# Mutations in a minibinder against a FAS1-like dehydratase domain

The target is a FAS1-like dehydratase domain-containing protein from Betaproteobacteria. The site comprises a stretch of its β-sheet together with neighbouring helices and loops.

Target sequence: MALDRSRIGYCLPAFTVTVEPAALAAFAEAIGDPDPACREIAPPTFMKVLEGQDNSSRRIMEALGADLKRILHAEQQFEYVAPIRAGMKVSVARCVADIYDRREGQLEFALIETTFADEEAGVLGRSRQLVLVRNPPRSDEA

Starting binder, 67 residues: VNYLDYLNWRGYFRFVYDPETNKAKAYYTDDDDDKEKEVPVKLISVDDNKIIFEFEVKNKKIKFIFF

Predicted starting complex, target first:
């Protein structure tokens, strides 16, 4: 059940997401924004929606050798650098920044960094996602 | 006003979730400040497919969704 340590530094091929006004409106409504009808600027946590596009969460977890049913989210960090605006074509680049364990492999962690960028504006933000896999208590099996 | 706040706002969020207890903590750091500050967080809903938390920063309520 060990995560594949050789994947430290692995990056998915970058993908592009167009920020649709309808997607912003749906997200704003879900988070209780006062004006869900039409949003020009994404709330900071909209990066979570963007990073999951292109089936990228499944693709990066499969590259790690992770069992998707055993993955838990332990930590999420967002850096908000510049506004993400409706109509932008946002480049999304996701990489495995680190893999480590605790309790002699019973807890395995993968740190995934995502960078959001626009061709003209540059970096819009970054996400750091820490996921956790719990392994059976006794096992040193690999 | 809330909309304009996002236009001028920069910073870091850190959100930590404990799946064993379904408790979360949220932290906020301004772009110009080294001091991370814990902010209130509230569990809004839990269902089979997702968990929604709400936290408050600078009098703005922001929701975060785990799947």
């Amino acid at each position: 059940m060990a995560l594949d340590r050789s994947r430290i530094g692995y990056c998915l091929p970058a993908f592009t997401v167009t920020v649709e006004p309808a997607a912003l409106a749906a997200f704003a409504e879900a988070i209780g924004d006062p004006d869900p009808a039409c949003r020009e600027i994404a709330p900071p946590t909209f990066m979570k929606v963007l990073e999951g596009q292109d089936n990228s969460s499944r693709r990066i977890m499969e590259a790690l050798g992770a069992d998707l049913k055993r993955i838990l989210h332990a930590e999420q960090q967002f850096e908000y650098v510049a506004p993400i605006r409706a109509g932008m074509k946002v480049s999304v680049a996701r990489c495995v920044a680190d893999i480590y364990d605790r309790r002699e492999g019973q807890l395995e962690f993968a740190l995934i960094e995502t960078t959001f960028a626009d061709e003209e504006a540059g970096v819009l933000g970054r996400s750091r996602q820490l996921v956790l896999v719990r392994n059976p208590p006794r096992s040193d099996e690999a | 006003v809330n909309y304009l706040d996002y236009l001028n706002w920069r910073g870091y969020f850190r959100f930590v979730y404990d799946p064993e207890t379904n408790k979360a903590k949220a932290y906020y750091t301004d772009d110009d400040d080294d001091k991370e500050k814990e902010v209130p967080v509230k569990l809004i809903s839990v269902d089979d497919n997702k968990i929604i938390f709400e936290f408050e920063v600078k009098n703005k309520k922001i929701k975060f969704i785990f799947f």

All structures and binding effects described here are computed, and none is measured. Each design mutates the incumbent, the best binder so far, and is compared with it. The starting binder has no reliably predicted placement on the target.

## Design 1: N2F/W9K/R10M

When N2F/W9K/R10M is introduced, the predicted complex is weaker. Binder positions 2 and 9 lie in loops, and position 10 is in the first strand. Neither version docks convincingly, so contacts cannot explain the difference. The starting binder remains the incumbent.

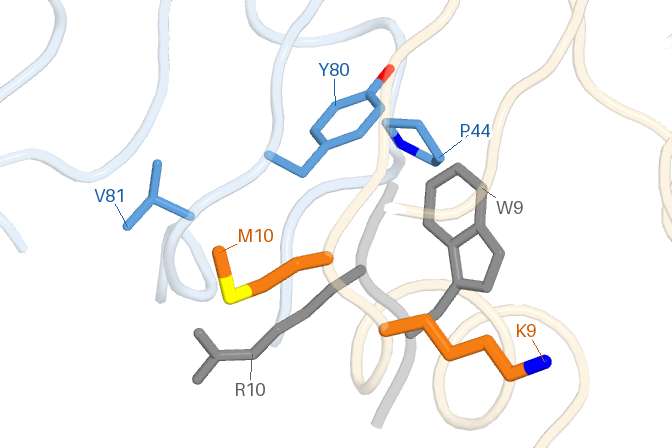
R10M and W9K near target P44, Y80 and V81, with old side chains in gray, new ones in orange and target residues in blue. The close-ups each come from a single predicted structure, whose polar contacts are dashed; only those that persist from model to model count as bonds in the text.

## Design 2: Y12T

Y12T is predicted to strengthen binding. The binder now adopts a defined pose, with T12 of its first strand resting against target Q77. Threonine is compact and favors β-structure, which may help this strand settle alongside the target's. Y12T is carried forward.

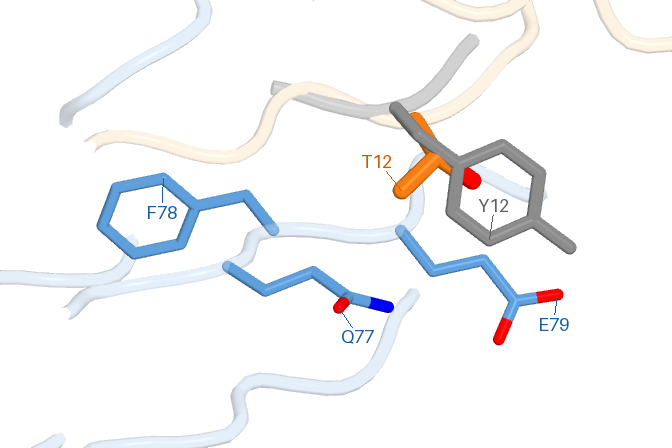
Y12T with target Q77, F78 and E79.

## Design 3: F15L

F15L is likely a wash in predicted binding. Either residue hydrogen-bonds from the binder's first strand to target Q76, backbone to backbone, an interaction that needs no aromatic ring. The incumbent keeps F15.

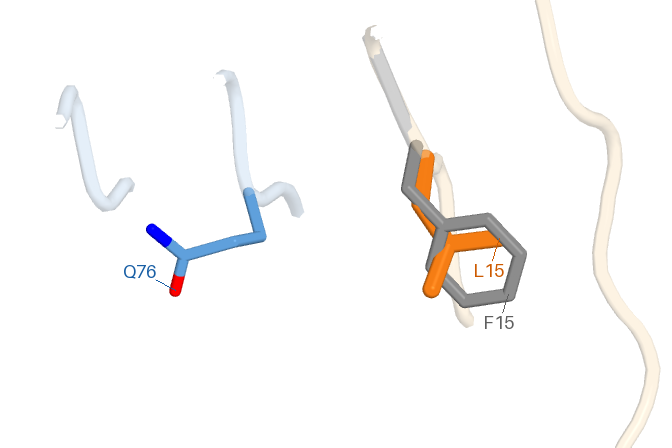
F15L beside target Q76.

## Design 4: R10Y/F15W/E20D/F67E

Per the model, R10Y/F15W/E20D/F67E probably lowers affinity. In the incumbent, R10 touches target V81 and hydrogen-bonds to its backbone, while F15 pairs with target Q76. In the binder's loops, E20 forms a salt bridge with target R134 and F67 lies against target K48. The variant loses its defined pose, no single mutation can be blamed, and all four are discarded.

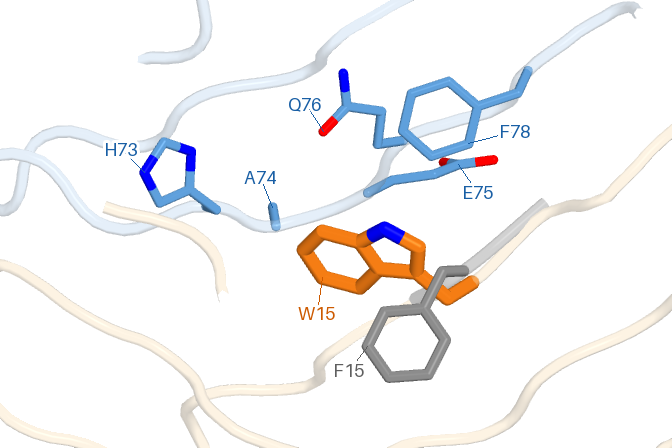
F15W with target H73, A74, E75, Q76 and F78.

## Design 5: Y3F/R10V

As a variant of the incumbent, Y3F/R10V is a weaker predicted binder, and its placement is uncertain. Binder loop residue Y3, which grazes target D35 and A37, loses its hydroxyl. Valine also lacks the side-chain donors that let R10 reach the backbone of target V81. Either change could matter, and neither is kept.

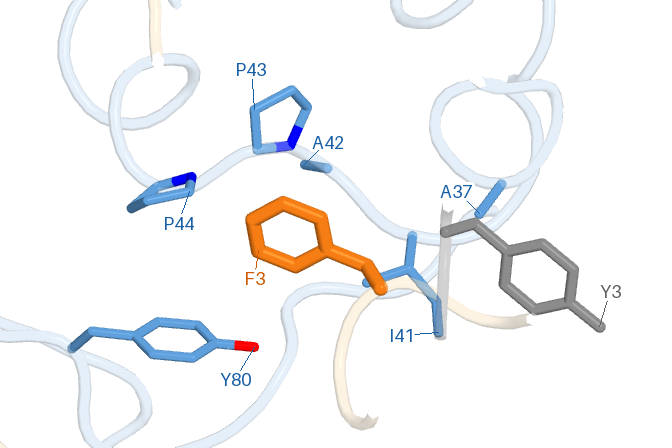
Y3F with target A37, I41, A42, P43, P44 and Y80.

## Design 6: Y3I

When Y3I is introduced alone, the modelled complex is weaker and again lacks a reliable pose. The slight contact of Y3 with target D35 and A37 hardly explains this. Both replacements tried here remove the hydroxyl, so it may contribute, although Y3F is not tested alone. Y3 stays.

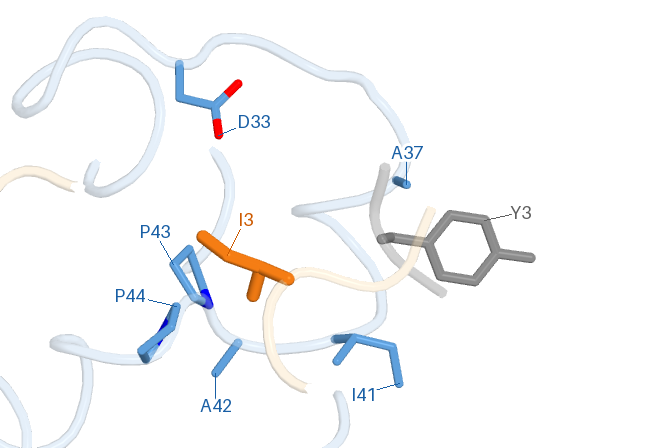
Y3I laid onto the earlier design's pose, with target D33, A37, I41, A42, P43 and P44.

## Design 7: G11K/I62N

G11K/I62N leaves predicted binding about as it is. K11 preserves the backbone pairing with target Y80, while polar N62, in the binder's fifth strand, only brushes target P44 where isoleucine sat against it. Binder Y3 gains contact with target Y80 and P83, T12 shifts from target Q77 to E79, and R10 loses its hydrogen bond to target V81. These changes may offset one another, and the incumbent stands.

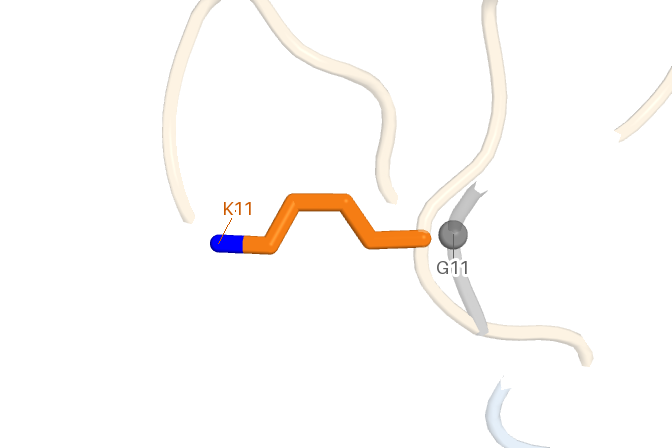
G11K, with no target residue close enough to be drawn.

## Design 8: F13L

F13L is likely an improvement in predicted binding. This first-strand residue retains both its backbone pairing with target F78 and its contact with target Y80. Elsewhere, binder T12 moves from target Q77 to E79, and K60 gains a salt bridge with target D33. A smaller hydrophobic side chain may let the binder seat more comfortably. F13L joins the incumbent.

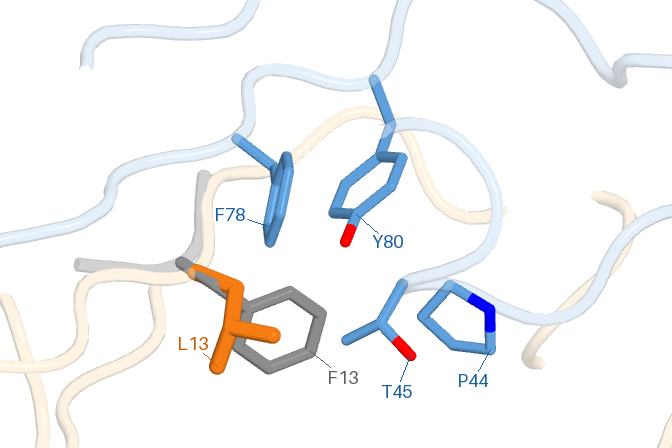
F13L with target P44, T45, F78 and Y80.

## Design 9: Y17L/P19A/K60I

Per the model, Y17L/P19A/K60I probably reduces affinity. L17 keeps the strand's backbone bond to target A74, and loop position 19 trades contact with target L72 for a backbone hydrogen bond to target R134. Uncharged I60, in the fifth strand, forfeits the salt bridges to target D33 and D35, and binder E20 loses its bridge to target R134. The missing charge pairs are a plausible cause, and the set is dropped.

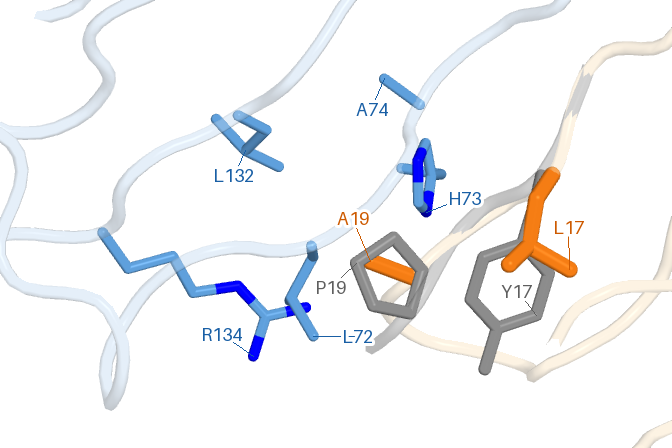
P19A and Y17L with target L72, H73, A74, L132 and R134.

## Design 10: F66Y

As a variant of the incumbent, F66Y is predicted to bind about equally well. Both rings lie against target H73 from the binder's fifth strand, and the added hydroxyl appears to offer little. F66 is retained.

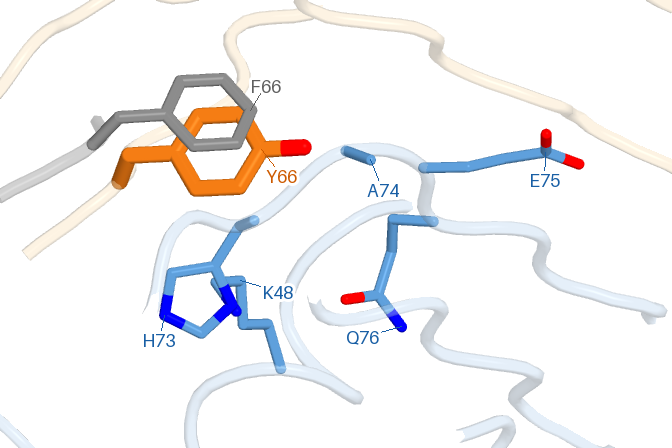
F66Y with target K48, H73, A74, E75 and Q76.

## Design 11: G11Q

When G11Q is introduced, the predicted complex is far weaker. Binder G11 pairs with the backbone of target Y80, whereas the variant cannot be placed reliably. Lysine preserves that pairing in design 7, so a simple need for glycine does not fit, and the contacts leave the loss unexplained. G11Q is rejected.

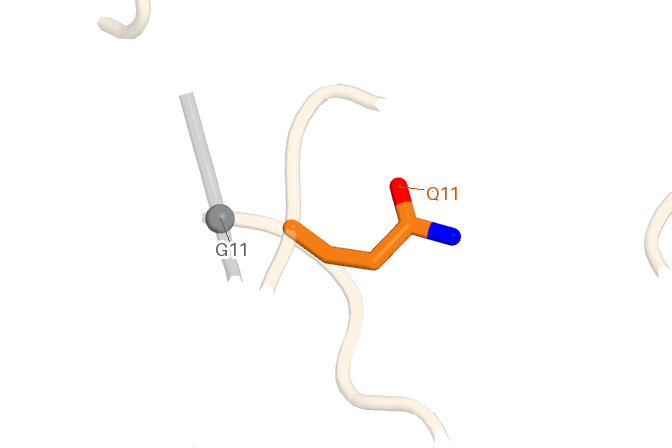
G11Q, with no target residue near enough to show.

## Design 12: R14Y

R14Y is predicted to weaken binding greatly, and the defined pose disappears. From the binder's first strand, R14 lies across target E75 and Q77 and forms a salt bridge with E75. Tyrosine has neither the positive charge nor the flexible reach, which probably explains the loss. R14 stays.

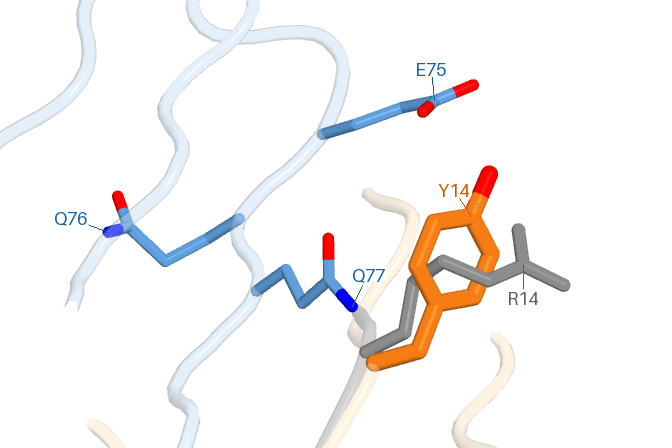
R14Y with target E75, Q76 and Q77.

## Design 13: F15L/Y17I/F67S

F15L/Y17I/F67S is likely a step forward in predicted binding. L15 and I17 maintain the backbone bonds to target Q76 and A74. Terminal S67 grazes target H73, where F67 has no persistent contact in this incumbent, and binder F66 gains contact with target Q76. Removing three rings may allow a closer approach. F15L alone is neutral in an earlier background, but the credit here cannot be divided. All three are carried forward.

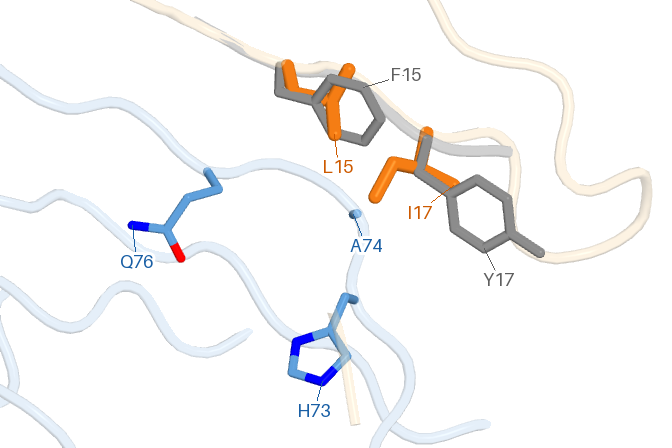
F15L and Y17I with target H73, A74 and Q76.

## Design 14: Y6I/W9P

Per the model, Y6I/W9P probably boosts affinity. In the incumbent's N-terminal loop, Y6 contacts target P43 and P44 and makes a backbone hydrogen bond to target Y80, while W9 lies against target P44 and Y80. I6 only skims those last two residues, and P9 has no lasting contact. Binder V1 gains backbone hydrogen bonds to target D33 and D35 and rests against D33, while K60 loses its bridge to D33.

With so much contact surrendered, the gain is not readily explained, although proline may favor a useful loop shape. Both mutations are kept.

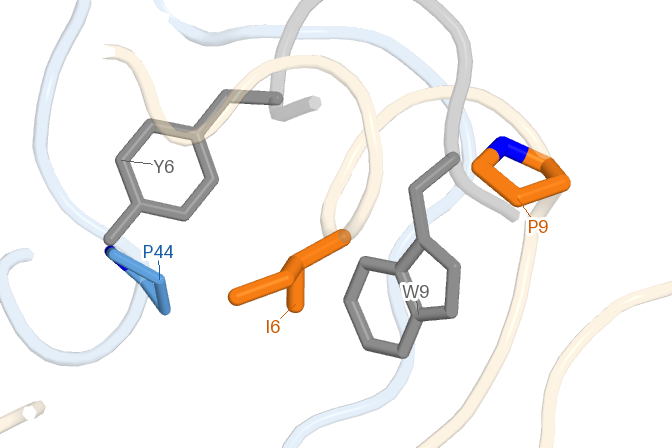
Y6I and W9P near target P44, with the old binder laid onto the new pose.

## Design 15: F64L

As a variant of the incumbent, F64L is a stronger predicted binder. This fifth-strand position contacts target T45, K48, Q76 and F78 both before and after. The unchanged partners do not reveal a cause, but leucine may fit among them more easily than a rigid ring. F64L is adopted.

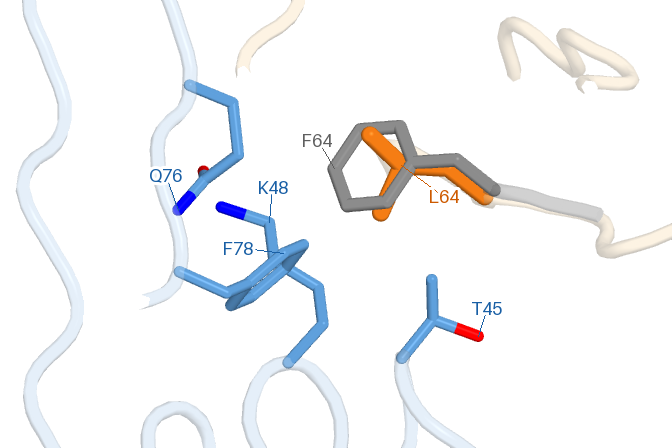
F64L among target T45, K48, Q76 and F78.

## Design 16: L7M/G11N/K63R/I65L

When L7M/G11N/K63R/I65L is introduced, the modelled complex is tighter. Loop residue M7 preserves contact with target P44 and Y80, and N11 keeps the backbone pairing with Y80. In the fifth strand, R63 retains lysine's contact with target I31 and backbone bond to target T45, and adds hydrogen bonds to the backbone of target I31 and G32. L65 sits against target I31, where isoleucine only grazes I31 and K48.

Binder I52 also reaches target I31, and K50 bonds to the backbone of target A30, while V1 and Y3 release target D33. A firmer hold on this helix end, suited to arginine's several donors, may underlie the gain, though no mutation is isolated. All four are carried forward.

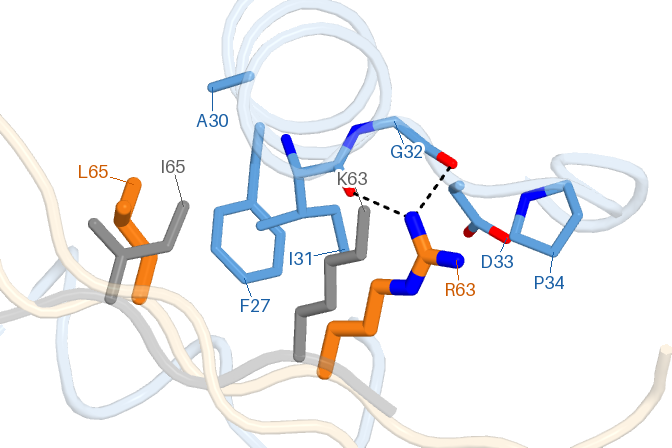
K63R and I65L with target F27, A30, I31, G32, D33 and P34.

## Design 17: V1I

V1I leaves predicted binding essentially unchanged. At the binder's N-terminus, valine lies against target D35 and bonds to it through the backbone, whereas isoleucine lightly touches target D35, A37 and C38. That attachment therefore seems dispensable. The incumbent keeps V1.

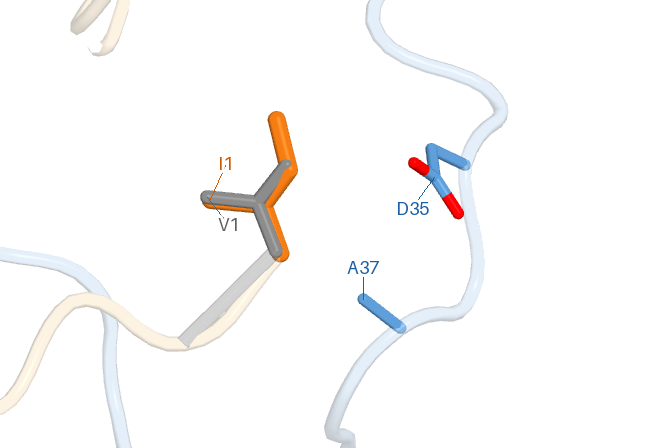
V1I with target D35 and A37.

## Design 18: I6M

I6M is likely a setback for predicted binding. Methionine makes fuller contact with target P44 and Y80 than isoleucine does, so lost contact is not the explanation. Tyrosine also contacts the target more at this loop position in an earlier, lower-ranked incumbent, suggesting that a compact side chain suits it better. I6 stays.

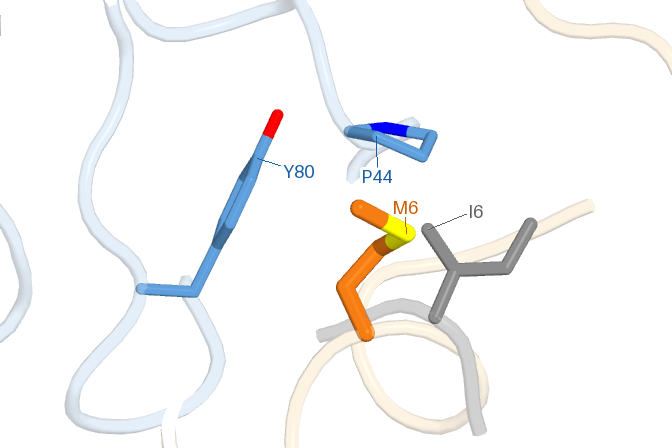
I6M with target P44 and Y80.

## The final binder

Design 16 is the best overall. It is predicted to bind far better than the starting binder, with a confidently modelled interface.

Final sequence: VNYLDIMNPRNTLRLVIDPETNKAKAYYTDDDDDKEKEVPVKLISVDDNKIIFEFEVKNKKIRLLFS

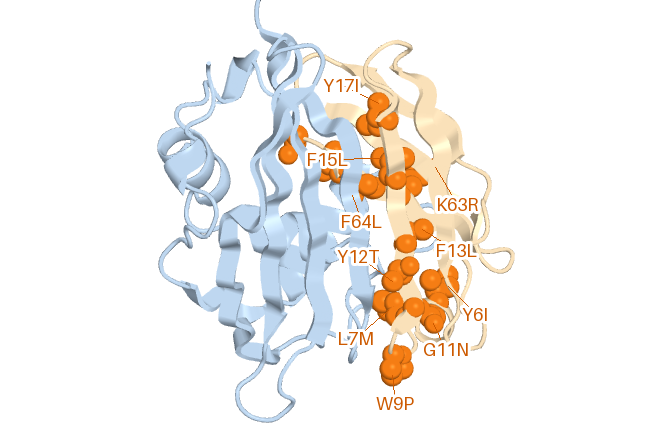
The final complex, with the target in pale blue, the binder in pale orange and side chains that differ from the start as orange spheres.

## What the predictions favor

The interface rests on strand pairing: binder R10 and N11 bond to the backbone of target Y80, L13 to F78, L15 to Q76 and I17 to A74. Along this strand, the predictions favor compact threonine at 12, leucine at 13 and arginine at 14, opposite target E75. Just beyond it, binder P19 contacts target L132 and E20 pairs with target R134.

The binder's fifth strand supplies a second surface, with leucine preferred at 64 amid target T45, K48, Q76 and F78, and either phenylalanine or tyrosine accepted at 66. Binder I52, R63 and L65 gather around target I31, combining nonpolar contact with arginine's backbone-directed hydrogen bonds. In the N-terminal loop, Y3 and M7 cover the patch formed by target P43, P44 and Y80.

The predictions argue most strongly against glutamine at binder position 11 and tyrosine at 14, and also against isoleucine at 3 and methionine at 6. Aromatic rings at 12, 13 and 64 fare worse than their smaller replacements, and additional contact alone does not ensure better predicted binding.